# Reading a Helical Interface: A Minibinder Against uS7

The target is the small ribosomal subunit protein uS7 from Candidatus Roizmanbacteria, a protein that binds ribosomal RNA in the small subunit. Everything said here about structure or binding comes from computation, and none of it has been measured.

Target sequence: MPRRAYAKRKAQPDAQYQSLAVAKLINLIMESGKKMLAERIVYDMMAEIEKEKKMAPMEVLDTAIANIGPRFIVRPRRVGGASYMVPREVTPHHRLFLAMRWLVDAARERSNKEYKTFSAKLKAEVLDGYDKKGAAFDKKMQSEKLAEANKVFAHFNW

The starting design is a 90-residue minibinder built from three helices.

Starting sequence: PTAREVFEEFKEAFRELIRTAAKLYNKDYLGEDMGSKAELQEALKEAEKRVEEILAKLEEVVKREGGDDEFMKKLQSDLELLKMVVRMLM

Co-folded model of the target and the binder:
Amino acid sequence: MPRRAYAKRKAQPDAQYQSLAVAKLINLIMESGKKMLAERIVYDMMAEIEKEKKMAPMEVLDTAIANIGPRFIVRPRRVGGASYMVPREVTPHHRLFLAMRWLVDAARERSNKEYKTFSAKLKAEVLDGYDKKGAAFDKKMQSEKLAEANKVFAHFNW
Amino acid sequence: PTAREVFEEFKEAFRELIRTAAKLYNKDYLGEDMGSKAELQEALKEAEKRVEEILAKLEEVVKREGGDDEFMKKLQSDLELLKMVVRMLM
């Protein structure tokens, strides 16, 4: 029997929505072990989404994540002594992670003049992502355009 | 310079544009601290300007040289696609 160290992390779904995605979002926001604060931020955001959209907030969040997660990106590859950028398909696991990372990062950059709480900033990014706009969605669009342009350009190495 | 020489220059400029844009837009996947956002945005503008300048130069040289050889035929047929690819990134 191999004693291989398998990845034994069993991600726990969040308590309210029973969602691994919500649990991962909470963990991404969490600072200094302050899980309860991160939970409050996310659950307040979800409640406000439901109030505003009149929809199940999980449906809104899942749609935003699907819109924001890139299918392709570029990454470096060394050929001889040179480093080139090549397009790579993104696995479903990494698509989820990148979408959430980009949502959180974009929310942090929103203006404090317009948004008084981080929960409000995060709500704004999720709603914009649901509508296929906003800074996180723009980053997805730029990343996929970059990969597509690089893929097409590779055909001109003649 | 010849059309072939300008085309090689264009390819190098385009690769640099891709590398610079990847530092700005894909840093989370790359897992590297690639410098400040402001510095990367400035570098991206410079790379974009260089690609546009060389593309315009390539267009001019292709019209000036002309020719029926296989390289020139491929370059002439591909020129509009190259322009579209550049526009896609900008």

In the modelled complex, helices 1 and 3 of the binder do most of the touching. At one end, binder residues F7, F10, F14, F71 and K74 lie against the target's aromatic tail, chiefly F153 and W158. In the middle, I18 meets target residues M85, L146 and N150, while V85, M88 and L89 line the target helix around A149. At the far end of helix 1, Y25, N26, D28 and Y29 reach target residues including I73, V74, W102 and Q142. Helix 2 adds little beyond a salt bridge from K37 to the target's E109.

Each round below changes the parent sequence, meaning the best design so far.

## 1. F7L/D28E/F71L

F7 and F71, on helices 1 and 3, both pack against the target's W158. D28, near the end of helix 1, hydrogen-bonds to W102 and forms a salt bridge with K139, though it also sits near the like-charged D105.

Affinity after F7L/D28E/F71L is predicted to stand far below that of the parent sequence, which is kept. Neither new leucine holds a steady target contact, E28 keeps only a backbone hydrogen bond to K139, and the whole pose shifts. Losing two aromatic rings beside a tryptophan probably contributes, but the three mutations cannot be separated.

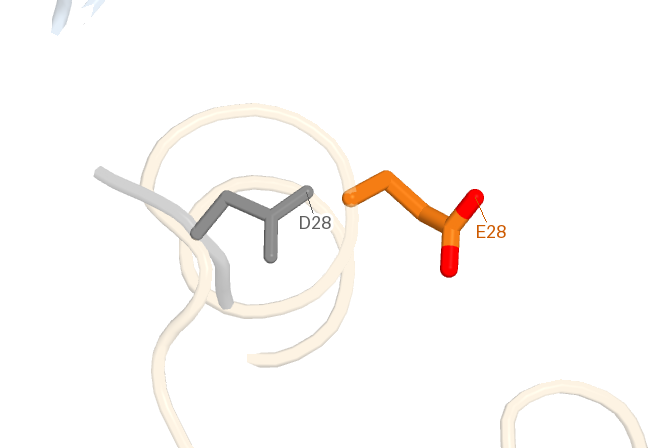
Close-up of D28E, old side chain in gray and new one in orange, with the old binder laid onto the new pose; target residues would be blue, but none is close enough to be drawn. Throughout, dashed lines are the polar contacts of just the one model drawn; the text counts only contacts that most of the models share.

## 2. D69T

D69 lies in the loop before helix 3 and has no steady contact with the target. The mutation swaps a charged side chain for a small, neutral, polar one.

A look at D69T gives a predicted call of reduced binding, so the parent sequence stays. T69 touches nothing on the target either. Elsewhere, R15 loses its hydrogen bond to N157 and I18 its contact with M85, while A22, K23 and Y29 gain contacts. These mixed changes do not explain the result.

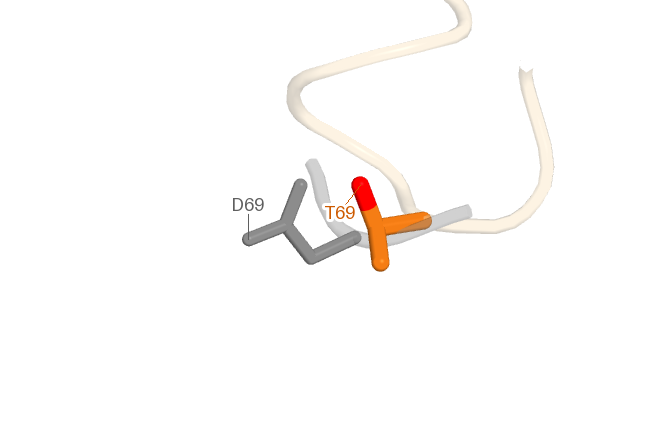
Close-up of D69T, with no target residue close enough to be drawn.

## 3. Y29F/D78E

Y29, on helix 1, packs among the target's I73, R75, H94 and L98. D78, on helix 3, rests against F156. One mutation removes a hydroxyl; the other lengthens an acidic side chain.

A quick pass on Y29F/D78E, as a prediction, seems to help binding, and both mutations pass into the parent sequence. F29 now packs on W102, while E78 hydrogen-bonds to H155 and also touches F156 and W158. The longer acid's wider reach may help, though the pair was not tested apart.

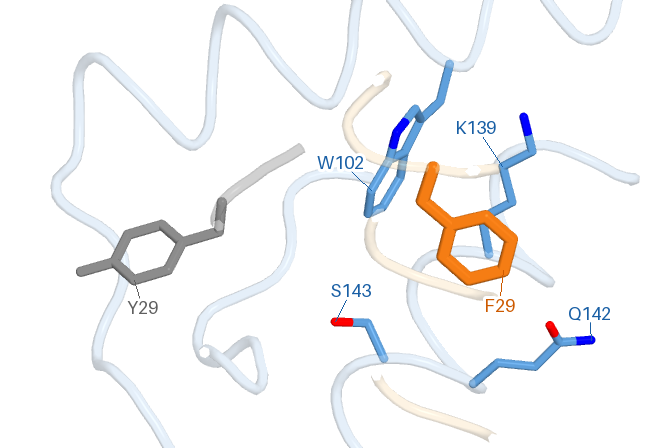
Close-up of Y29F, with the old binder laid onto the new pose and target residues W102, K139, Q142 and S143.

## 4. K74I/L75D/V85H

All three positions are on helix 3. K74 and L75 pack on W158, and V85 sits between A149 and V152. The mutations make the first side chain greasy, the second acidic and the third a polar ring.

With K74I/L75D/V85H in place, the binder is predicted to underperform the parent sequence by a wide margin, and the parent is retained. The model no longer places the binder with confidence, so the new contacts cannot be read. Putting an acid and a histidine where greasy side chains had packed is a plausible cause.

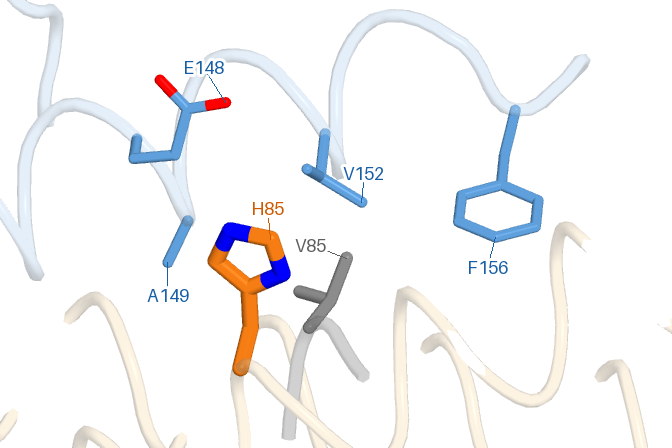
Close-up of V85H, with target residues E148, A149, V152 and F156.

## 5. F29Y/L30M/E32V

F29 packs on W102. L30 only grazes R75 and R101, and E32, in the loop after helix 1, forms a salt bridge with R75. This round restores the tyrosine at 29 alongside two new changes.

In this model, F29Y/L30M/E32V appears to leave the binder no better or worse at binding the target; the parent sequence is unchanged. Y29 returns to I73, R75, H94 and L98 and adds a hydrogen bond to H94. M30 packs on P76 and M85, while V32 touches nothing steadily. The new contacts may offset the lost salt bridge.

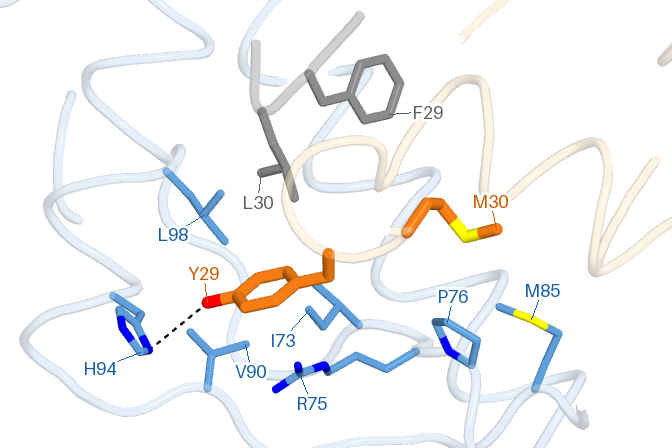
Close-up of F29Y and L30M, with the old binder laid onto the new pose and target residues I73, R75, P76, M85, V90, H94 and L98.

## 6. E8K/A22V/L82F

E8, near the start of helix 1, makes only slight contact with W158. A22, on the same helix, packs on M85, and L82, on helix 3, packs on F156.

The predicted affinity conferred by E8K/A22V/L82F trails that of the parent sequence, which carries on. V22 gains V74 and L146, and F82 still meets F156, but K8 has no steady contact, and I18 and A21 both lose L146. Added bulk at 22 may crowd its neighbors, though no single mutation can be blamed.

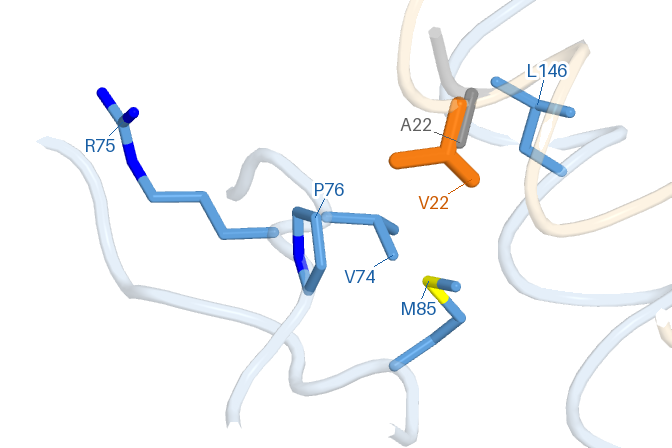
Close-up of A22V, with target residues V74, R75, P76, M85 and L146.

## 7. L81I/L82F

L81 and L82 are adjacent on helix 3, and both pack on the target's F156. One mutation changes the branching of a greasy side chain; the other brings in an aromatic ring.

Affinity after L81I/L82F is predicted to stand below that of the parent sequence, so neither mutation is kept. I81 has only a faint contact with V152, while F82 holds on to F156. K11 also loses its hydrogen bond to the backbone of W158. The altered shape at 81 may cost packing, but the pair remains unresolved.

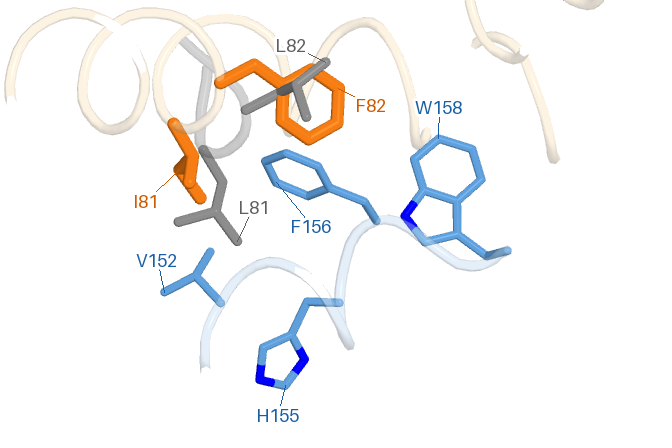
Close-up of L81I and L82F, with target residues V152, H155, F156 and W158.

## 8. I18Y/L79M/M88L

I18, midway along helix 1, packs on M85, L146 and N150. On helix 3, L79 has no steady target contact, while M88 packs on E148 and A149.

A look at I18Y/L79M/M88L gives a predicted call of enhanced binding, and all three mutations join the parent sequence. Y18 keeps the old contacts, adds A149 and hydrogen-bonds to the backbone of L146. L88 covers the same residues as before, and M79 still touches nothing. The tyrosine's combination of ring and hydroxyl is a likely contributor, not a proven one.

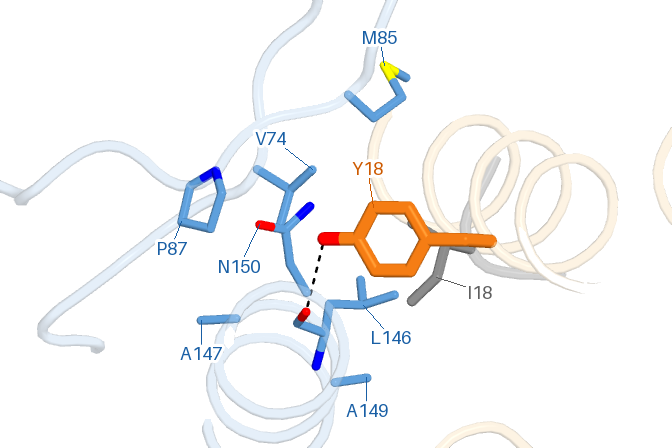
Close-up of I18Y, with target residues V74, M85, P87, L146, A147, A149 and N150.

## 9. A21K

A21, on helix 1, only brushes L146. The mutation replaces a very small side chain with a long, positively charged one.

A quick pass on A21K, again only a prediction, seems to help binding, and K21 enters the parent sequence. K21 itself still only brushes L146. Around it, Y25 gains I73 and V74 but gives up Q142, E32 packs on R75, and M84 loses V152. The mutation is isolated, so the effect belongs to it, but its own contacts do not show why.

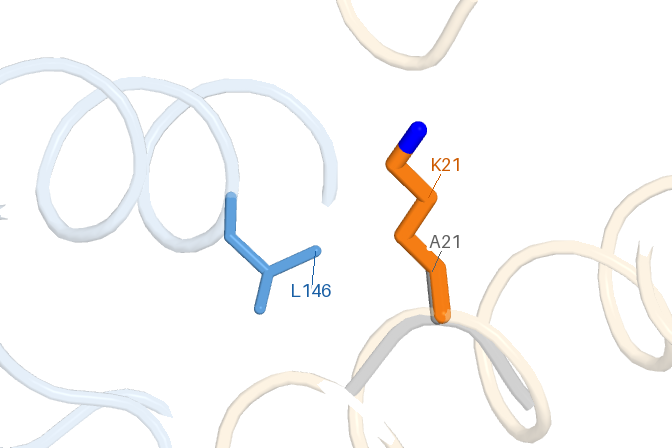
Close-up of A21K, with target residue L146.

## 10. Y18I/Y25K/N26R

All three residues are on helix 1. Y18 packs on V74, M85, L146 and N150 and hydrogen-bonds to the backbone of L146. Y25 packs on I73, V74, S143 and L146, with a hydrogen bond to S143. N26 hydrogen-bonds to R75 and to the backbone of V74.

With Y18I/Y25K/N26R in place, the binder is expected to underperform the parent sequence badly, and the parent stands. I18 keeps most of its packing but not the hydrogen bond, K25 has no steady contact, and R26 only grazes P76. Losing the ring at 25 and several polar contacts together probably explains much of the drop.

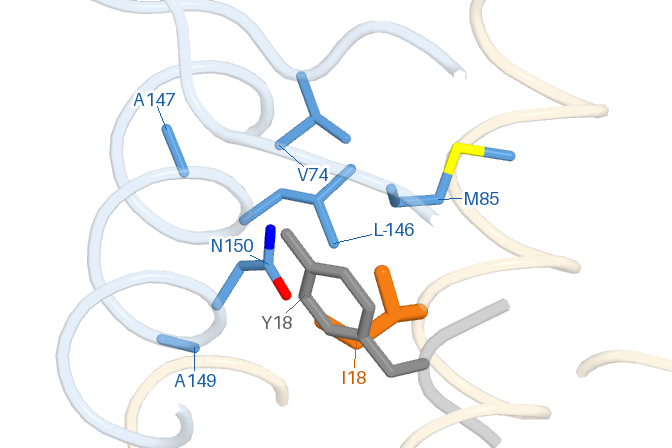
Close-up of Y18I, with target residues V74, M85, L146, A147, A149 and N150.

## 11. Y25F/D69T/K74R

Y25 has the packing and the S143 hydrogen bond just described. D69 touches nothing, and K74 packs on W158. The mutations remove a hydroxyl, remove a charge and exchange one positive side chain for another.

In this model, Y25F/D69T/K74R appears to leave the binder no better or worse at binding the target, and the parent sequence is kept. F25 packs on W102, Q142, S143 and L146, R74 stays on W158, and T69 remains free. Keeping the ring at 25 and the positive charge at 74 may be why little changes.

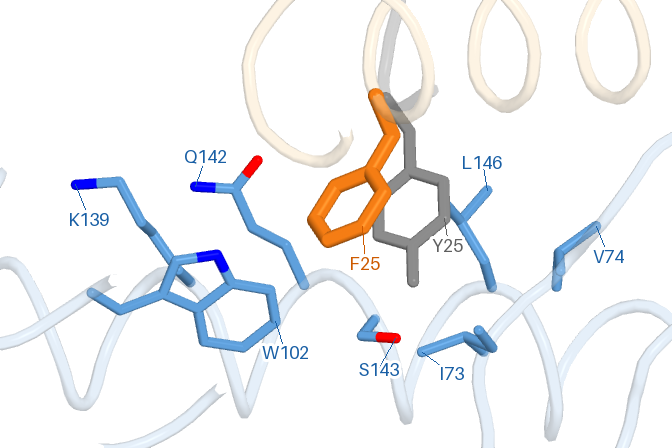
Close-up of Y25F, with target residues I73, V74, W102, K139, Q142, S143 and L146.

## 12. Y25F

Here the change at 25 stands alone: the ring remains, and the hydroxyl that hydrogen-bonds to S143 goes.

The predicted affinity conferred by Y25F equals that of the parent sequence, which is not replaced. F25 packs on W102, K139, Q142, S143 and L146. Y18 shifts its hydrogen bonds from the backbone of L146 to N150 and the backbone of M85. Broad packing by the ring may make up for the lost hydrogen bond.

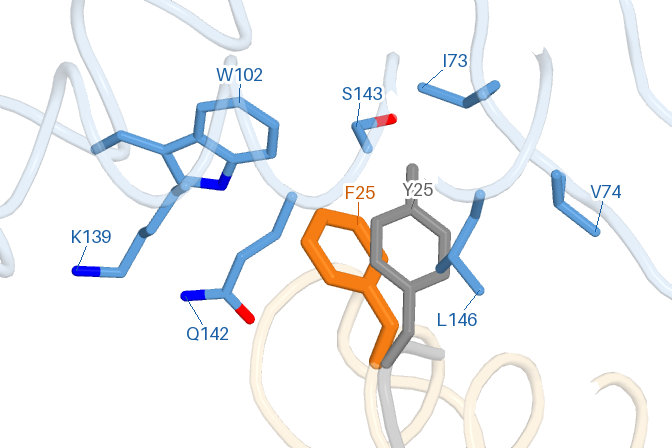
Close-up of Y25F on its own, with target residues I73, V74, W102, K139, Q142, S143 and L146.

## 13. F29L/K74N/L88A

F29 packs on W102, K139 and Q142 and makes a backbone hydrogen bond to W102. K74 packs on W158, and L88, on helix 3, packs on K145, E148 and A149.

Affinity after F29L/K74N/L88A is predicted to stand below that of the parent sequence, and the parent remains. L29 and N74 retain their partners' contacts, but A88 reaches nothing steadily. The short alanine is therefore the most visible loss, though the other two may also matter.

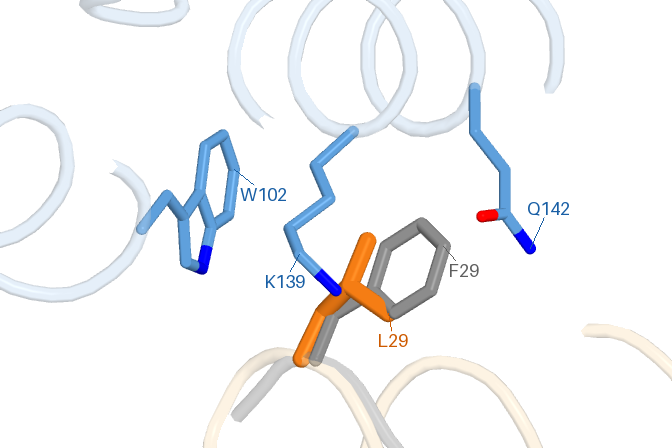
Close-up of F29L, with target residues W102, K139 and Q142.

## 14. F14I/K23V

F14 and K23 are both on helix 1. F14 packs on F153, and K23 lies along M85.

A look at F14I/K23V gives a predicted call of strongly reduced binding, so the parent sequence holds. The pose shifts: I14 now meets W158, V23 has no steady contact, and F7 loses W158. Replacing an aromatic ring beside F153 may loosen this end, but K23V could share the blame.

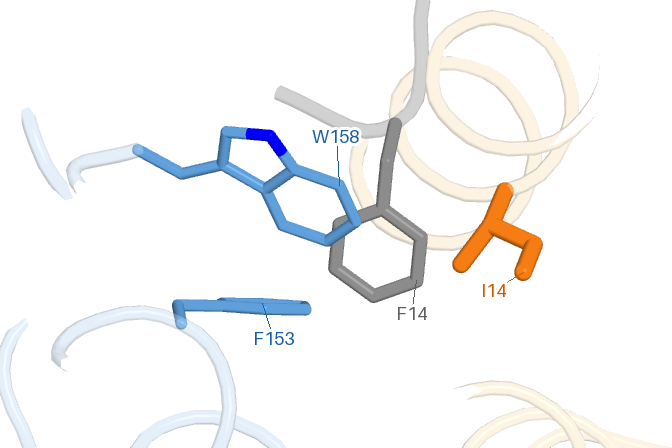
Close-up of F14I, with target residues F153 and W158.

## 15. E32R

E32, in the loop after helix 1, packs on the target's R75 and forms a salt bridge with it. The mutation reverses its charge.

A quick pass on E32R, by prediction, seems to hurt binding, and E32 stays in the parent sequence. R32 has no steady target contact. Two positive side chains would repel each other here, which is a likely reason.

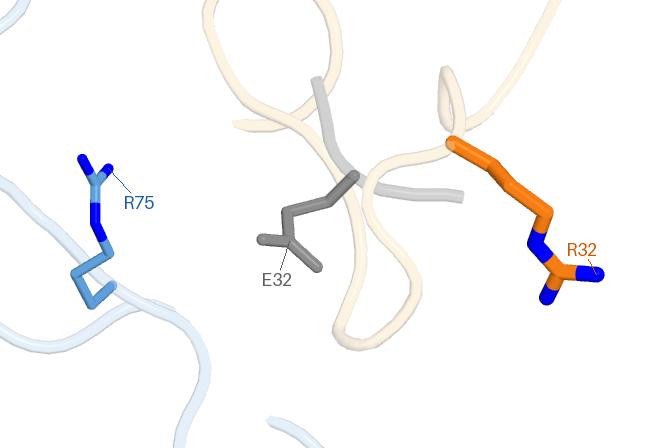
Close-up of E32R, with target residue R75.

## 16. Y25F/L30M

Y25 is again the ring with a hydrogen bond to S143. L30, near the end of helix 1, packs on L98, and methionine would give it a longer, still greasy side chain.

With Y25F/L30M in place, the binder is predicted to match the parent sequence, which is left as it was. F25 packs on W102, Q142, S143 and L146, and M30 on R75 and L98. Both positions keep their nonpolar character, which may be why the balance holds.

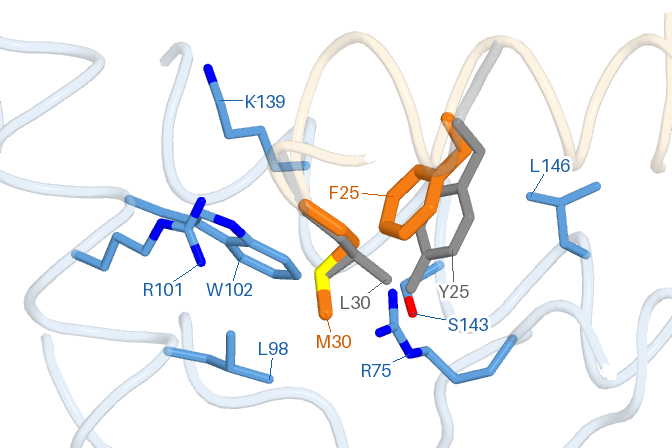
Close-up of Y25F and L30M, with target residues R75, L98, R101, W102, K139, S143 and L146.

## 17. F7W/F14I

F7 packs on W158 and F14 on F153, both from the first half of helix 1. One mutation enlarges an aromatic side chain; the other replaces a ring with a branched chain.

In this model, F7W/F14I appears to leave the binder far worse at binding the target, and the parent sequence is retained. W7 only grazes F156, while I14 still packs on F153. K11 loses F153 and L75 loses W158. The larger ring may not fit where F7 sat, though the two effects remain joined.

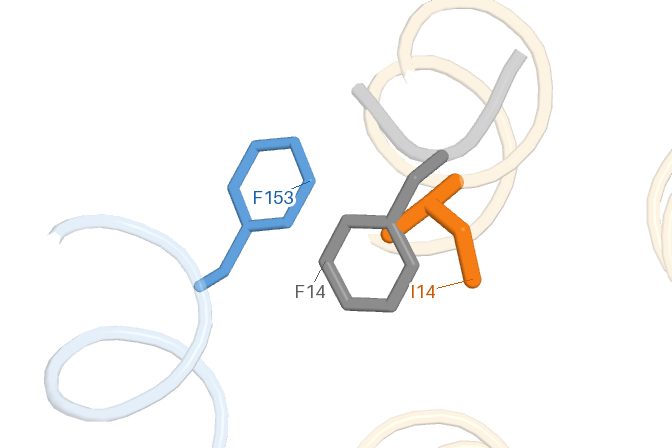
Close-up of F14I, with target residue F153.

## The final design

The best design is the parent sequence established with A21K. It differs from the start by I18Y, A21K, Y29F, D78E, L79M and M88L, and is predicted to bind far better.

Final sequence: PTAREVFEEFKEAFRELYRTKAKLYNKDFLGEDMGSKAELQEALKEAEKRVEEILAKLEEVVKREGGDDEFMKKLQSEMELLKMVVRLLM

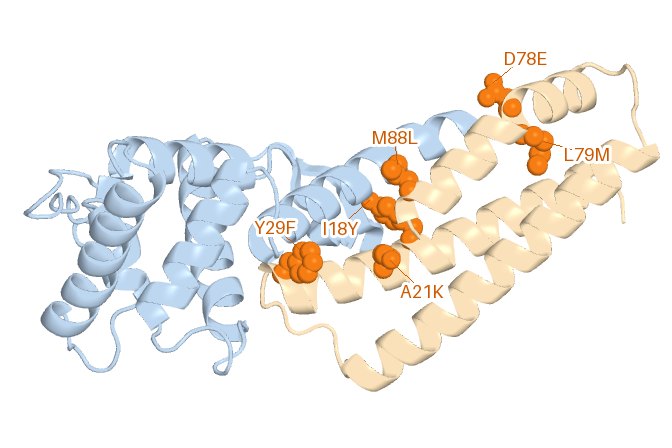
The whole final complex, with the target in pale blue, the binder in pale orange and the side chains that differ from the start as orange spheres.

## What this target wants from a binder

The predictions favor aromatic side chains facing the target's tail. Binder F7 and F71 meet W158, and F14 meets F153. Leucine or tryptophan at 7, and isoleucine at 14, appear only in combinations predicted to be far worse, so phenylalanine is the safer choice, though no single swap proves it.

On helix 3, positions 75, 81, 82, 85 and 88 carry greasy contacts with the tail and the target helix before it. Leucine suits 88, where alanine loses its contacts. Polar or acidic replacements at 75 and 85, and reshaped side chains at 81 and 82, occur only in losing combinations. Position 74 seems to accept either lysine or arginine.

In the middle of helix 1, tyrosine at 18 offers both packing and hydrogen bonding, and lysine at 21 helps for reasons the contacts leave open. Position 25 wants a ring, with or without its hydroxyl. Position 29 accepts phenylalanine or tyrosine, and 30 accepts leucine or methionine.

Charge matters near R75: glutamate at 32 suits it and arginine does not, while valine was tolerated alongside other changes. D69T is a reminder to stay cautious, since it was unfavorable alone in the starting design but harmless in a later combination. The broad advice is to keep the rings at the tail, keep helix 3 greasy where it packs, and avoid placing positive charge against R75.